# Reading replacements in a minibinder against a DUF4440 protein

The target is a DUF4440 domain-containing protein from Sphingomonadaceae, possibly a single domain of the full protein. Its site spans a helix, strands and loops, mixing hydrophobic and charged side chains.

Target sequence: MAADPCIDDVKRLEGEWRDALFKKDEAALRRLIHPEFKLVGIRSSGSIAVDLEGWIEALQRMDVASLDVRVTDCVCLDNLLVATVDARWKVRYLGQLIDERVLLTDVWVCCEGDWQVVRRHSSPVPPGVHLGEES

Starting binder, a helical minibinder of 81 residues: SEKEKLLRAIEKEIMYLAKRLSKHSPEFQNEYKRLINSGKKVTLEEYAKLLKKYAEKSNDSFIYFFVDLILKFFSKLKSSQ

The two are predicted to dock like this:
């Protein structure tokens, strides 16, 4: 049977979101992101939750160098797509390069034919797990 | 110097974040004003830690996100000596 009938749709949506982030295209972001969207993640000493408005403001404070997004798995239901994404962010903040690899889970919902992401969970992948190999 | 440029940028950003957090955290505003007026030397890193503490108490993920980045910059500065 077909391996995953939704994978092409999820790749398109994640690609559109990645492109909007890279271009800082606020209008596209507001079309792709649900009004109740939150990015939720774990950082050194606590959880972080950033809503749509917070994320748009945060994106304007950074200079994007590259965003690599690779969909590795998905689950598709009638009005719901759940994507697993392997991503690498290279952004500059206060002139400093931030290069982080993250494992993402994105939840997309469909309302009246329009897909919008309602949740992103972000888990950082520690840098330098293979740094012992560089020398 | 690049280190001096980074520290000036951090100072401006801390002032921005402090102003933003003060709009909805009276506890932070009072402590921030107290430290500024105290005559005691408080480092930029100490101000960043204060911001992080009150951002957590206030559930302000915007402030928390940026101050966490700033603290990582301080960690890198220390390790590069």
């Amino acid at each position: 049977m077909a391996a995953d009938p939704c994978i092409d749709d999820v790749k398109r949506l994640e690609g559109e979101w990645r492109d909007a982030l890279f271009k800082k295209d606020e209008a596209a972001l507001r079309r792709l992101i649900h009004p109740e969207f939150k990015l939720v993640g774990i950082r050194s000493s606590g959880s972080i939750a950033v809503d749509l408005e917070g994320w748009i403001e945060a994106l304007q404070r950074m200079d994007v160098a590259s965003l690599d997004v690779r969909v590795t798995d998905c689950v598709c239901l009638d009005n719901l797509l759940v994507a697993t994404v392997d991503a690498r962010w290279k952004v500059r903040y206060l002139g400093q390069l931030i290069d982080e690899r993250v494992l993402l889970t994105d939840v997309w919902v469909c309302c009246e034919g329009d897909w919008q992401v309602v949740r992103r969970h972000s888990s950082p992948v520690p840098p330098g797990v293979h740094l012992g190999e560089e020398s | 110097s690049e280190k001096e440029k980074l520290l000036r940028a951090i100072e401006k950003e801390i002032m921005y974040l402090a102003k933003r957090l003060s709009k909805h955290s009276p506890e932070f505003q009072n402590e921030y004003k107290r430290l500024i007026n105290s005559g005691k030397k408080v480092t930029l890193e100490e101000y960043a830690k204060l911001l992080k503490k009150y951002a957590e108490k206030s559930n302000d993920s915007f402030i928390y996100f940026f101050v966490d980045l700033i603290l990582k910059f301080f960690s890198k500065l220390k390790s590069s000596q």

All structures and changes in binding here are computed, and none is measured. Every replacement is made in the binder, and each design is compared with the working design, the best one so far.

## L69G

Q: Binder L69, in helix 4, rests against target Y93 and I98. What does glycine do here?

A: The design ranks far lower, and the calculation cannot place it reliably on the target. Glycine probably removes a hydrophobic support and loosens the helix too.

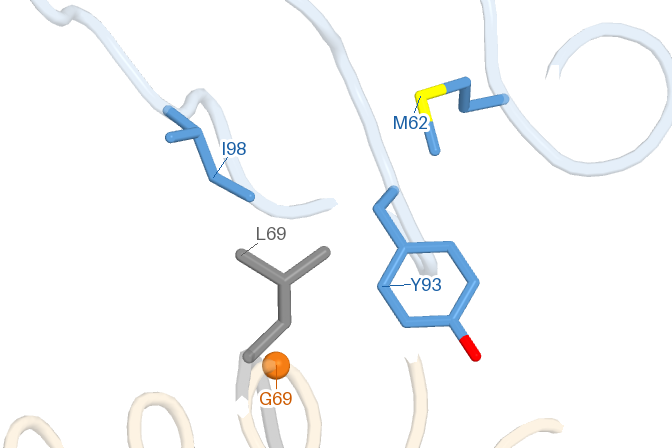
L69G near target M62, Y93 and I98, with the old side chain gray, the new residue orange and target residues blue. Only one of the repeated predictions is pictured each time, with dashes for its possible hydrogen bonds; the text follows the consensus of the predictions, so the two can differ.

## S61V

Q: Binder S61, in helix 4, touches target I48, A49 and V50 and hydrogen-bonds to the A49 backbone. How does valine compare?

A: The two rank about level, so serine stays. V61 keeps target I48 and A49 but loses V50 and the hydrogen bond, and binder K72 nears the like-charged target R43. Nonpolar contact may offset the lost bond.

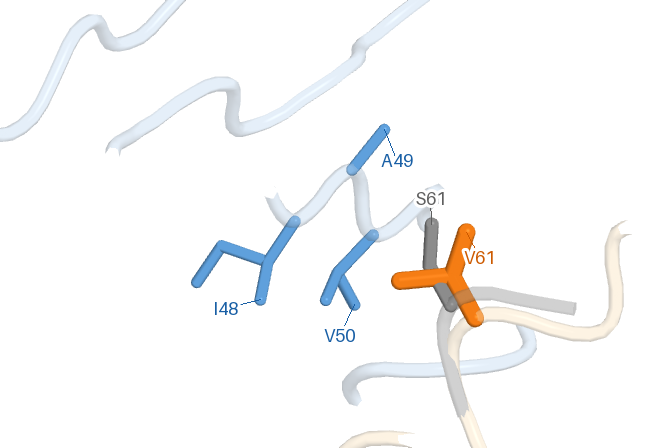
S61V beside target I48, A49 and V50.

## A9L

Q: Binder A9, in helix 1, lies against target L94. What follows from leucine?

A: The design is predicted to bind more tightly and becomes the working design. L9 still meets target L94, and a larger hydrophobic side chain may cover it better. Elsewhere, binder R20 settles against target E57, binder F65 trades target M62 for R43, and binder Y64 leaves target S45 and I48, so the benefit need not be local.

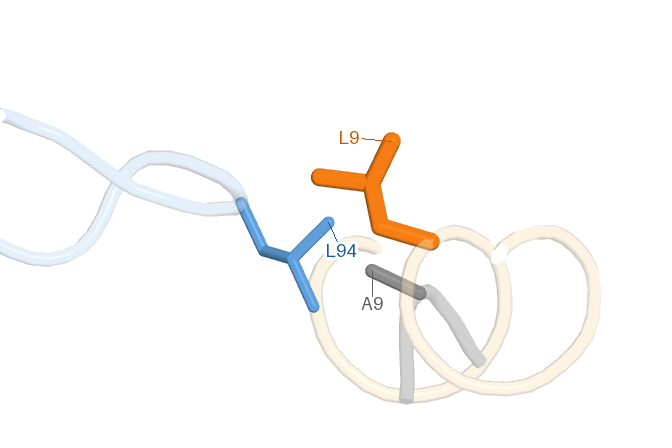
A9L beside target L94.

## E56Q

Q: Binder E56, in helix 3, has no lasting target contact. Does its charge matter?

A: The ranking is essentially unchanged, and E56 stays. Q56 only grazes target S45, which suggests the position is too peripheral for neutralizing it to matter.

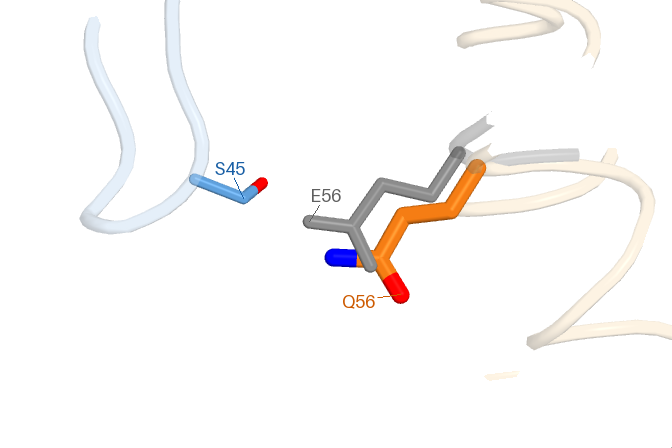
E56Q near target S45.

## S61Y + K72L

Q: In helix 4, binder S61 now touches target I48 and hydrogen-bonds to the A49 backbone, while binder K72 brushes target S44. How do tyrosine and leucine fare?

A: The calculation disfavors the pair. Y61 touches only target A49, without the hydrogen bond, L72 has no stable partner, and binder F65 leaves target R43. Tyrosine may be too bulky where valine is tolerated, though K72L could also be responsible.

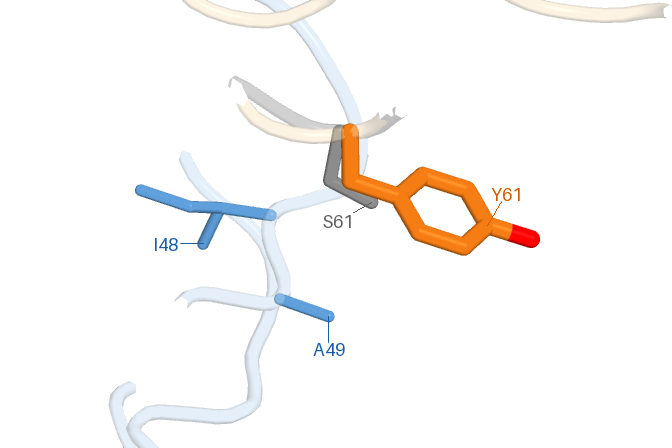
S61Y beside target I48 and A49.

## I10R + L17V

Q: In helix 1, binder I10 and L17 make only glancing contact with target L94 and Y93, respectively. What happens with arginine and valine?

A: The design scores far below the working design and has no dependable bound arrangement. Such light contacts do not explain the drop. These hydrophobic residues may support the binder's own fold, which a charge or a shorter side chain could disturb.

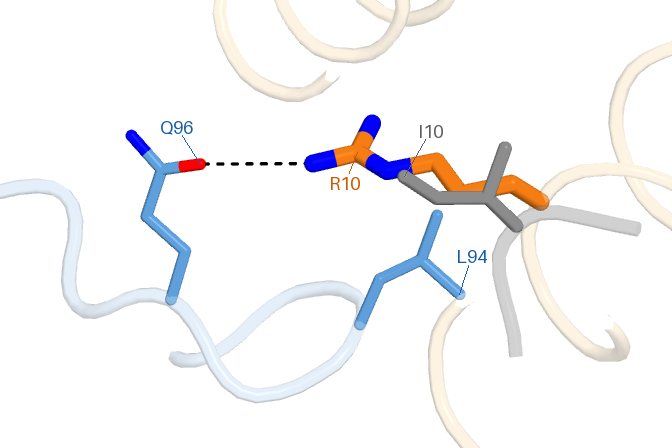
I10R near target L94 and Q96.

## E13H + F65W

Q: Binder E13, in helix 1, forms a salt bridge with target R61, hydrogen-bonds to Y93 and lies against Y93 and L94. Binder F65, in helix 4, touches target R43 and I48. What do histidine and tryptophan bring?

A: A much weaker binder is expected. H13 keeps target Y93 but loses the salt bridge and L94. The binder shifts, W65 meets target A58, R61 and M62, and binder Y16 loses target E57 and R61. The missing negative charge, the larger ring or both may be to blame.

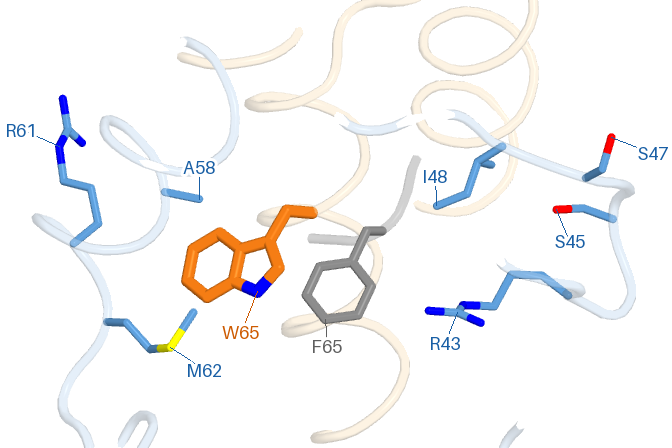
F65W among target R43, S45, S47, I48, A58, R61 and M62.

## F73I

Q: Binder F73, in helix 4, covers target Y93, L94 and Q96. How does isoleucine compare?

A: It ranks lower, so F73 stays. I73 keeps target L94 and Q96 but loses Y93. The binder shifts, gaining a salt bridge from its K72 to target E100 while its S61 loses target I48 and the bond to A49. With the neighboring side chains as they are, isoleucine seems to fit less well than the ring.

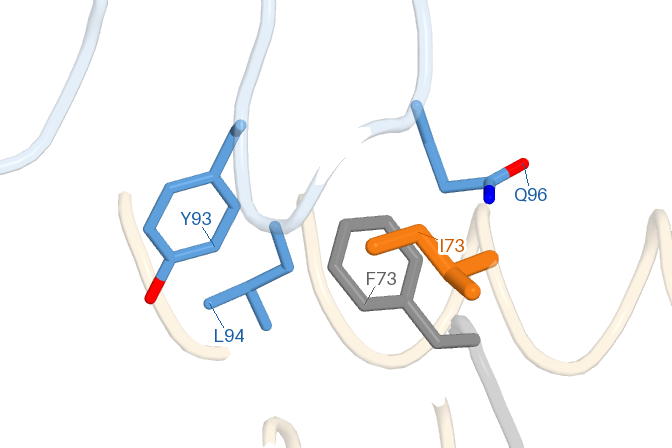
F73I beside target Y93, L94 and Q96.

## F73Y

Q: What if the same binder F73, against target Y93, L94 and Q96, gains a hydroxyl?

A: The design is predicted to bind more weakly. Y73 merely skims target Q96, and binder F65 leaves target R43. The polar tip probably suits this largely hydrophobic patch poorly.

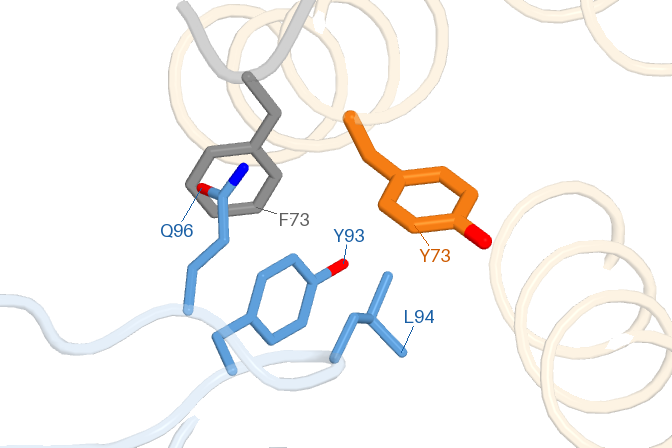
F73Y beside target Y93, L94 and Q96.

## L6A + Y16K

Q: In helix 1, binder L6 rests on target Q96, and binder Y16 hydrogen-bonds to target E57 and lies against R61. How do alanine and lysine perform?

A: The pair is strongly disfavored by the calculation. A6 hardly reaches target Q96, and K16 finds no lasting partner. Both replacements give up contact, and lysine may also be repelled by target R61, so their shares cannot be separated.

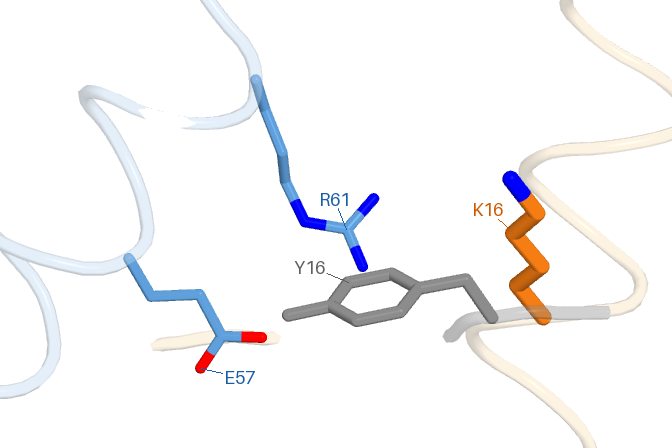
Y16K near target E57 and R61.

## R20G + L69F

Q: Binder R20, in helix 1, lies against target E57 and forms a salt bridge with it. Binder L69 touches target Y93 and I98. What comes of glycine and phenylalanine?

A: The design ranks far lower, and its position on the target is uncertain. Glycine cannot make the salt bridge and may weaken the helix, while phenylalanine may crowd the space that leucine fills. Either could account for the result.

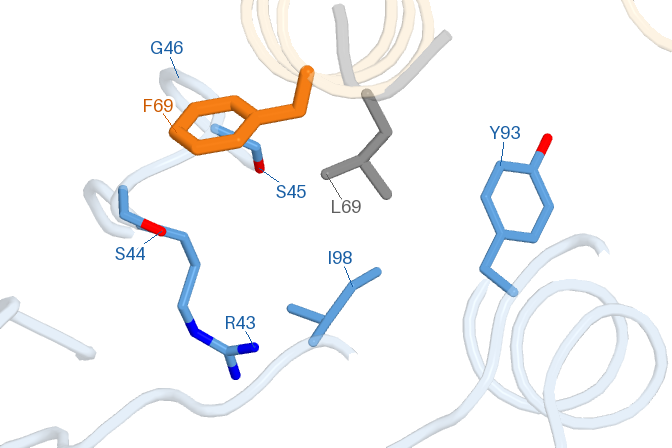
L69F, laid onto the earlier design's pose, with target R43, S44, S45, G46, Y93 and I98.

## F66L + F73I

Q: In helix 4, binder F66 contacts target A58, R61, M62 and Y93, and binder F73 contacts target Y93, L94 and Q96. What if both rings become aliphatic side chains?

A: The design is predicted to bind far more tightly and becomes the working design, carrying both replacements along with A9L. L66 keeps target A58, R61 and Y93, while I73 meets target L94, Q96 and I98. Binder S61 gains target V50 and a hydrogen bond to the D51 backbone, and binder F62 gains target R61, although binder Y16 loses its bond to target E57.

F73I alone ranks lower, so adding F66L reverses its outcome. The smaller leucine may let helix 4 seat more closely. Whether F66L would do as well without F73I is untested.

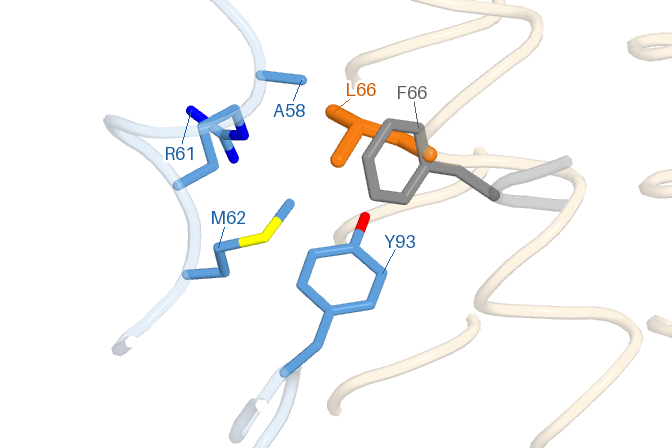
F66L among target A58, R61, M62 and Y93.

## I10V + L69T

Q: Binder I10 grazes target L94, and binder L69 now sits among target M62, W89, Y93 and I98. What do valine and threonine do?

A: The design scores far below the working design. V10 keeps its faint contact, but T69 loses target W89 and I98. A short, polar side chain probably fills this hydrophobic pocket poorly, though I10V may also cost something inside the binder.

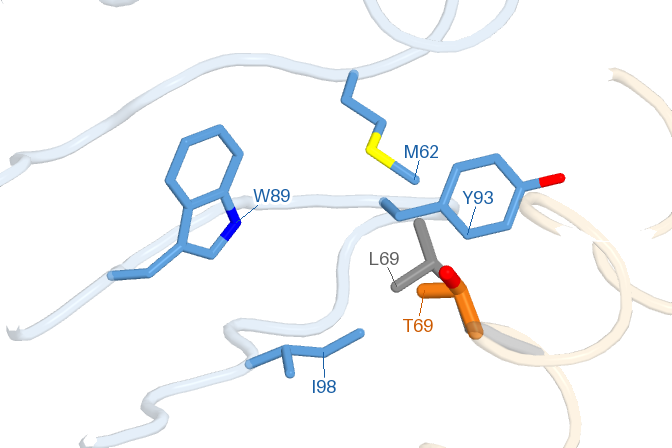
L69T among target M62, W89, Y93 and I98.

## L9I + K52F

Q: Binder L9 now only brushes target L94, and binder K52, in helix 3, lightly touches target S45 and S47. How do isoleucine and phenylalanine compare?

A: Predicted binding is about the same, and neither is kept. I9 rests on target L94 and F52 on target R43 and S45, while binder F65 takes over target W89 from binder L69. The added contacts at the edge seem to bring no net benefit.

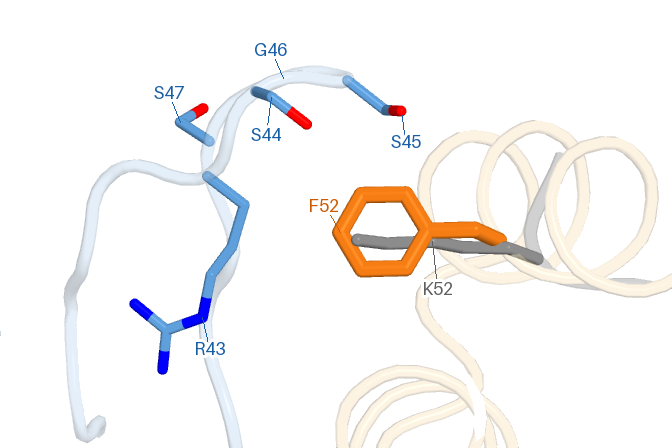
K52F beside target R43, S44, S45, G46 and S47.

## L9M + L69I

Q: Binder L9 skims target L94, and binder L69 contacts target M62, W89, Y93 and I98. What follows from methionine and isoleucine?

A: The design is expected to be a weaker binder. M9 lies against target L94, but I69 loses target M62 and W89. Isoleucine branches closer to the backbone than leucine and may not reach as deep, although an effect of L9M cannot be excluded.

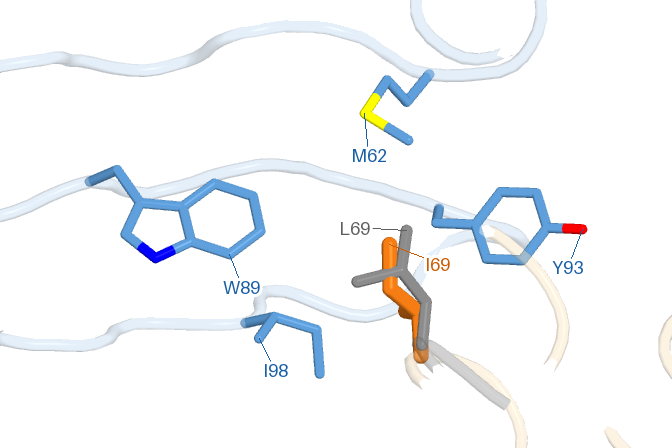
L69I among target M62, W89, Y93 and I98.

## E13D + F62H

Q: Binder E13 pairs with target R61, hydrogen-bonds to Y93 and touches Y93 and L94. Binder F62, in helix 4, covers target E57, A58 and R61. How do aspartate and histidine fare?

A: They rank far lower. D13 retains only the hydrogen bond to target Y93, apparently too short for the salt bridge despite its charge. H62 touches and hydrogen-bonds to target E57 but loses A58 and R61. Both changes plausibly contribute.

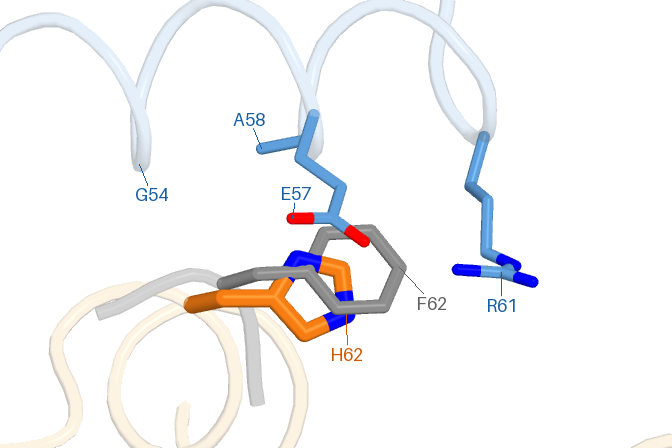
F62H beside target G54, E57, A58 and R61.

## F62H + L66Y

Q: Binder F62 lies over target E57, A58 and R61, and binder L66 over target A58, R61 and Y93. What happens with histidine and tyrosine?

A: Much weaker binding is predicted. H62 moves to target G54 and hydrogen-bonds to D51. Y66 touches target E57, R61, M62 and Y93 and bonds to the A58 backbone. Meanwhile, binder S61 loses its bond to the target D51 backbone, and binder L69 loses target W89. A ring at binder position 66 may unseat the helix, but F62H also occurs in the preceding design and could explain much of the loss.

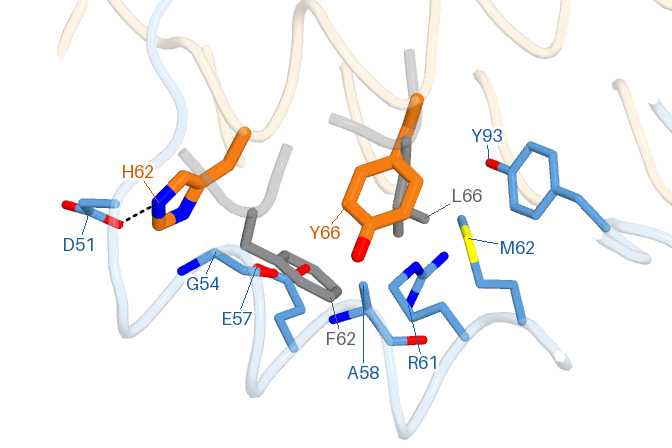
F62H + L66Y among target D51, G54, E57, A58, R61, M62 and Y93.

## K76Q

Q: Binder K76, in helix 4, hydrogen-bonds to the backbone of target L97. What does glutamine change?

A: The design ranks about equally, and K76 stays. Q76 makes the same bond, which suggests that a neutral donor serves as well as a charged one.

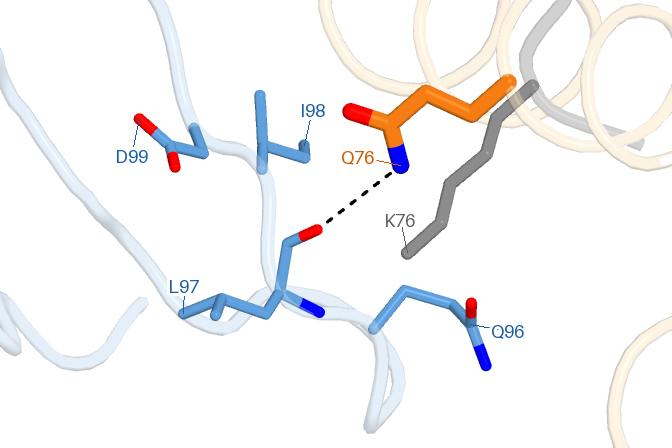
K76Q beside target Q96, L97, I98 and D99.

## K52R

Q: Binder K52 sits loosely by target S45 and S47. How does arginine compare?

A: The calculation shows no clear preference, so lysine stays. R52 rests against target S45, but firmer contact with this loop appears to add little.

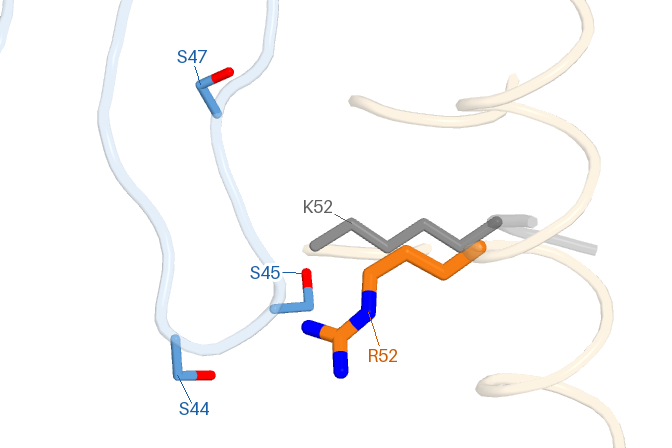
K52R beside target S44, S45 and S47.

## The final design

The best design overall carries A9L + F66L + F73I. It ranks far higher than the start, and its interface is predicted with confidence.

Final sequence: SEKEKLLRLIEKEIMYLAKRLSKHSPEFQNEYKRLINSGKKVTLEEYAKLLKKYAEKSNDSFIYFLVDLILKIFSKLKSSQ

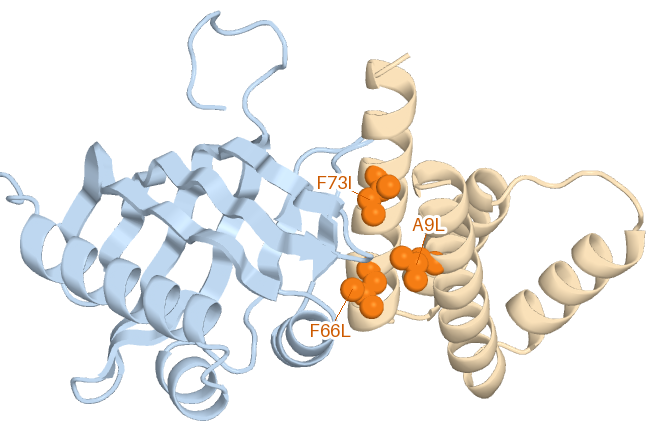
The whole final complex, with the target pale blue, the binder pale orange and side chains that differ from the start as orange spheres.

## What this target wants from a binder

The predictions favor a hydrophobic face on binder helix 4 with closely matched shapes. Binder L69 fills the pocket formed by target M62, W89, Y93 and I98, and every design replacing it ranks lower, though only glycine is tested alone. Binder L66 and I73 are favored as a pair, the first against target A58, R61 and Y93 and the second against target L94, Q96 and I98. Binder F62 and F65 cover the target helix, and S61 supplies a small hydrogen-bonding side chain by target D51.

On binder helix 1, the predictions favor leucine over alanine at position 9, near target L94. They also support keeping binder E13, long enough to pair with target R61, along with binder Y16 against that arginine and binder R20 paired with target E57. The evidence for these, and for hydrophobic binder L6, I10 and L17, comes from combined replacements and is less certain.

Binder positions 52, 56 and 76 tolerate the replacements tried without predicted gain. The calculations argue against glycine in the contacting helices, polar side chains on the hydrophobic face, and rings at binder position 66 when 73 is isoleucine. They also caution against judging a replacement in isolation, since F73I is disfavored alone yet belongs to the highest-ranked design.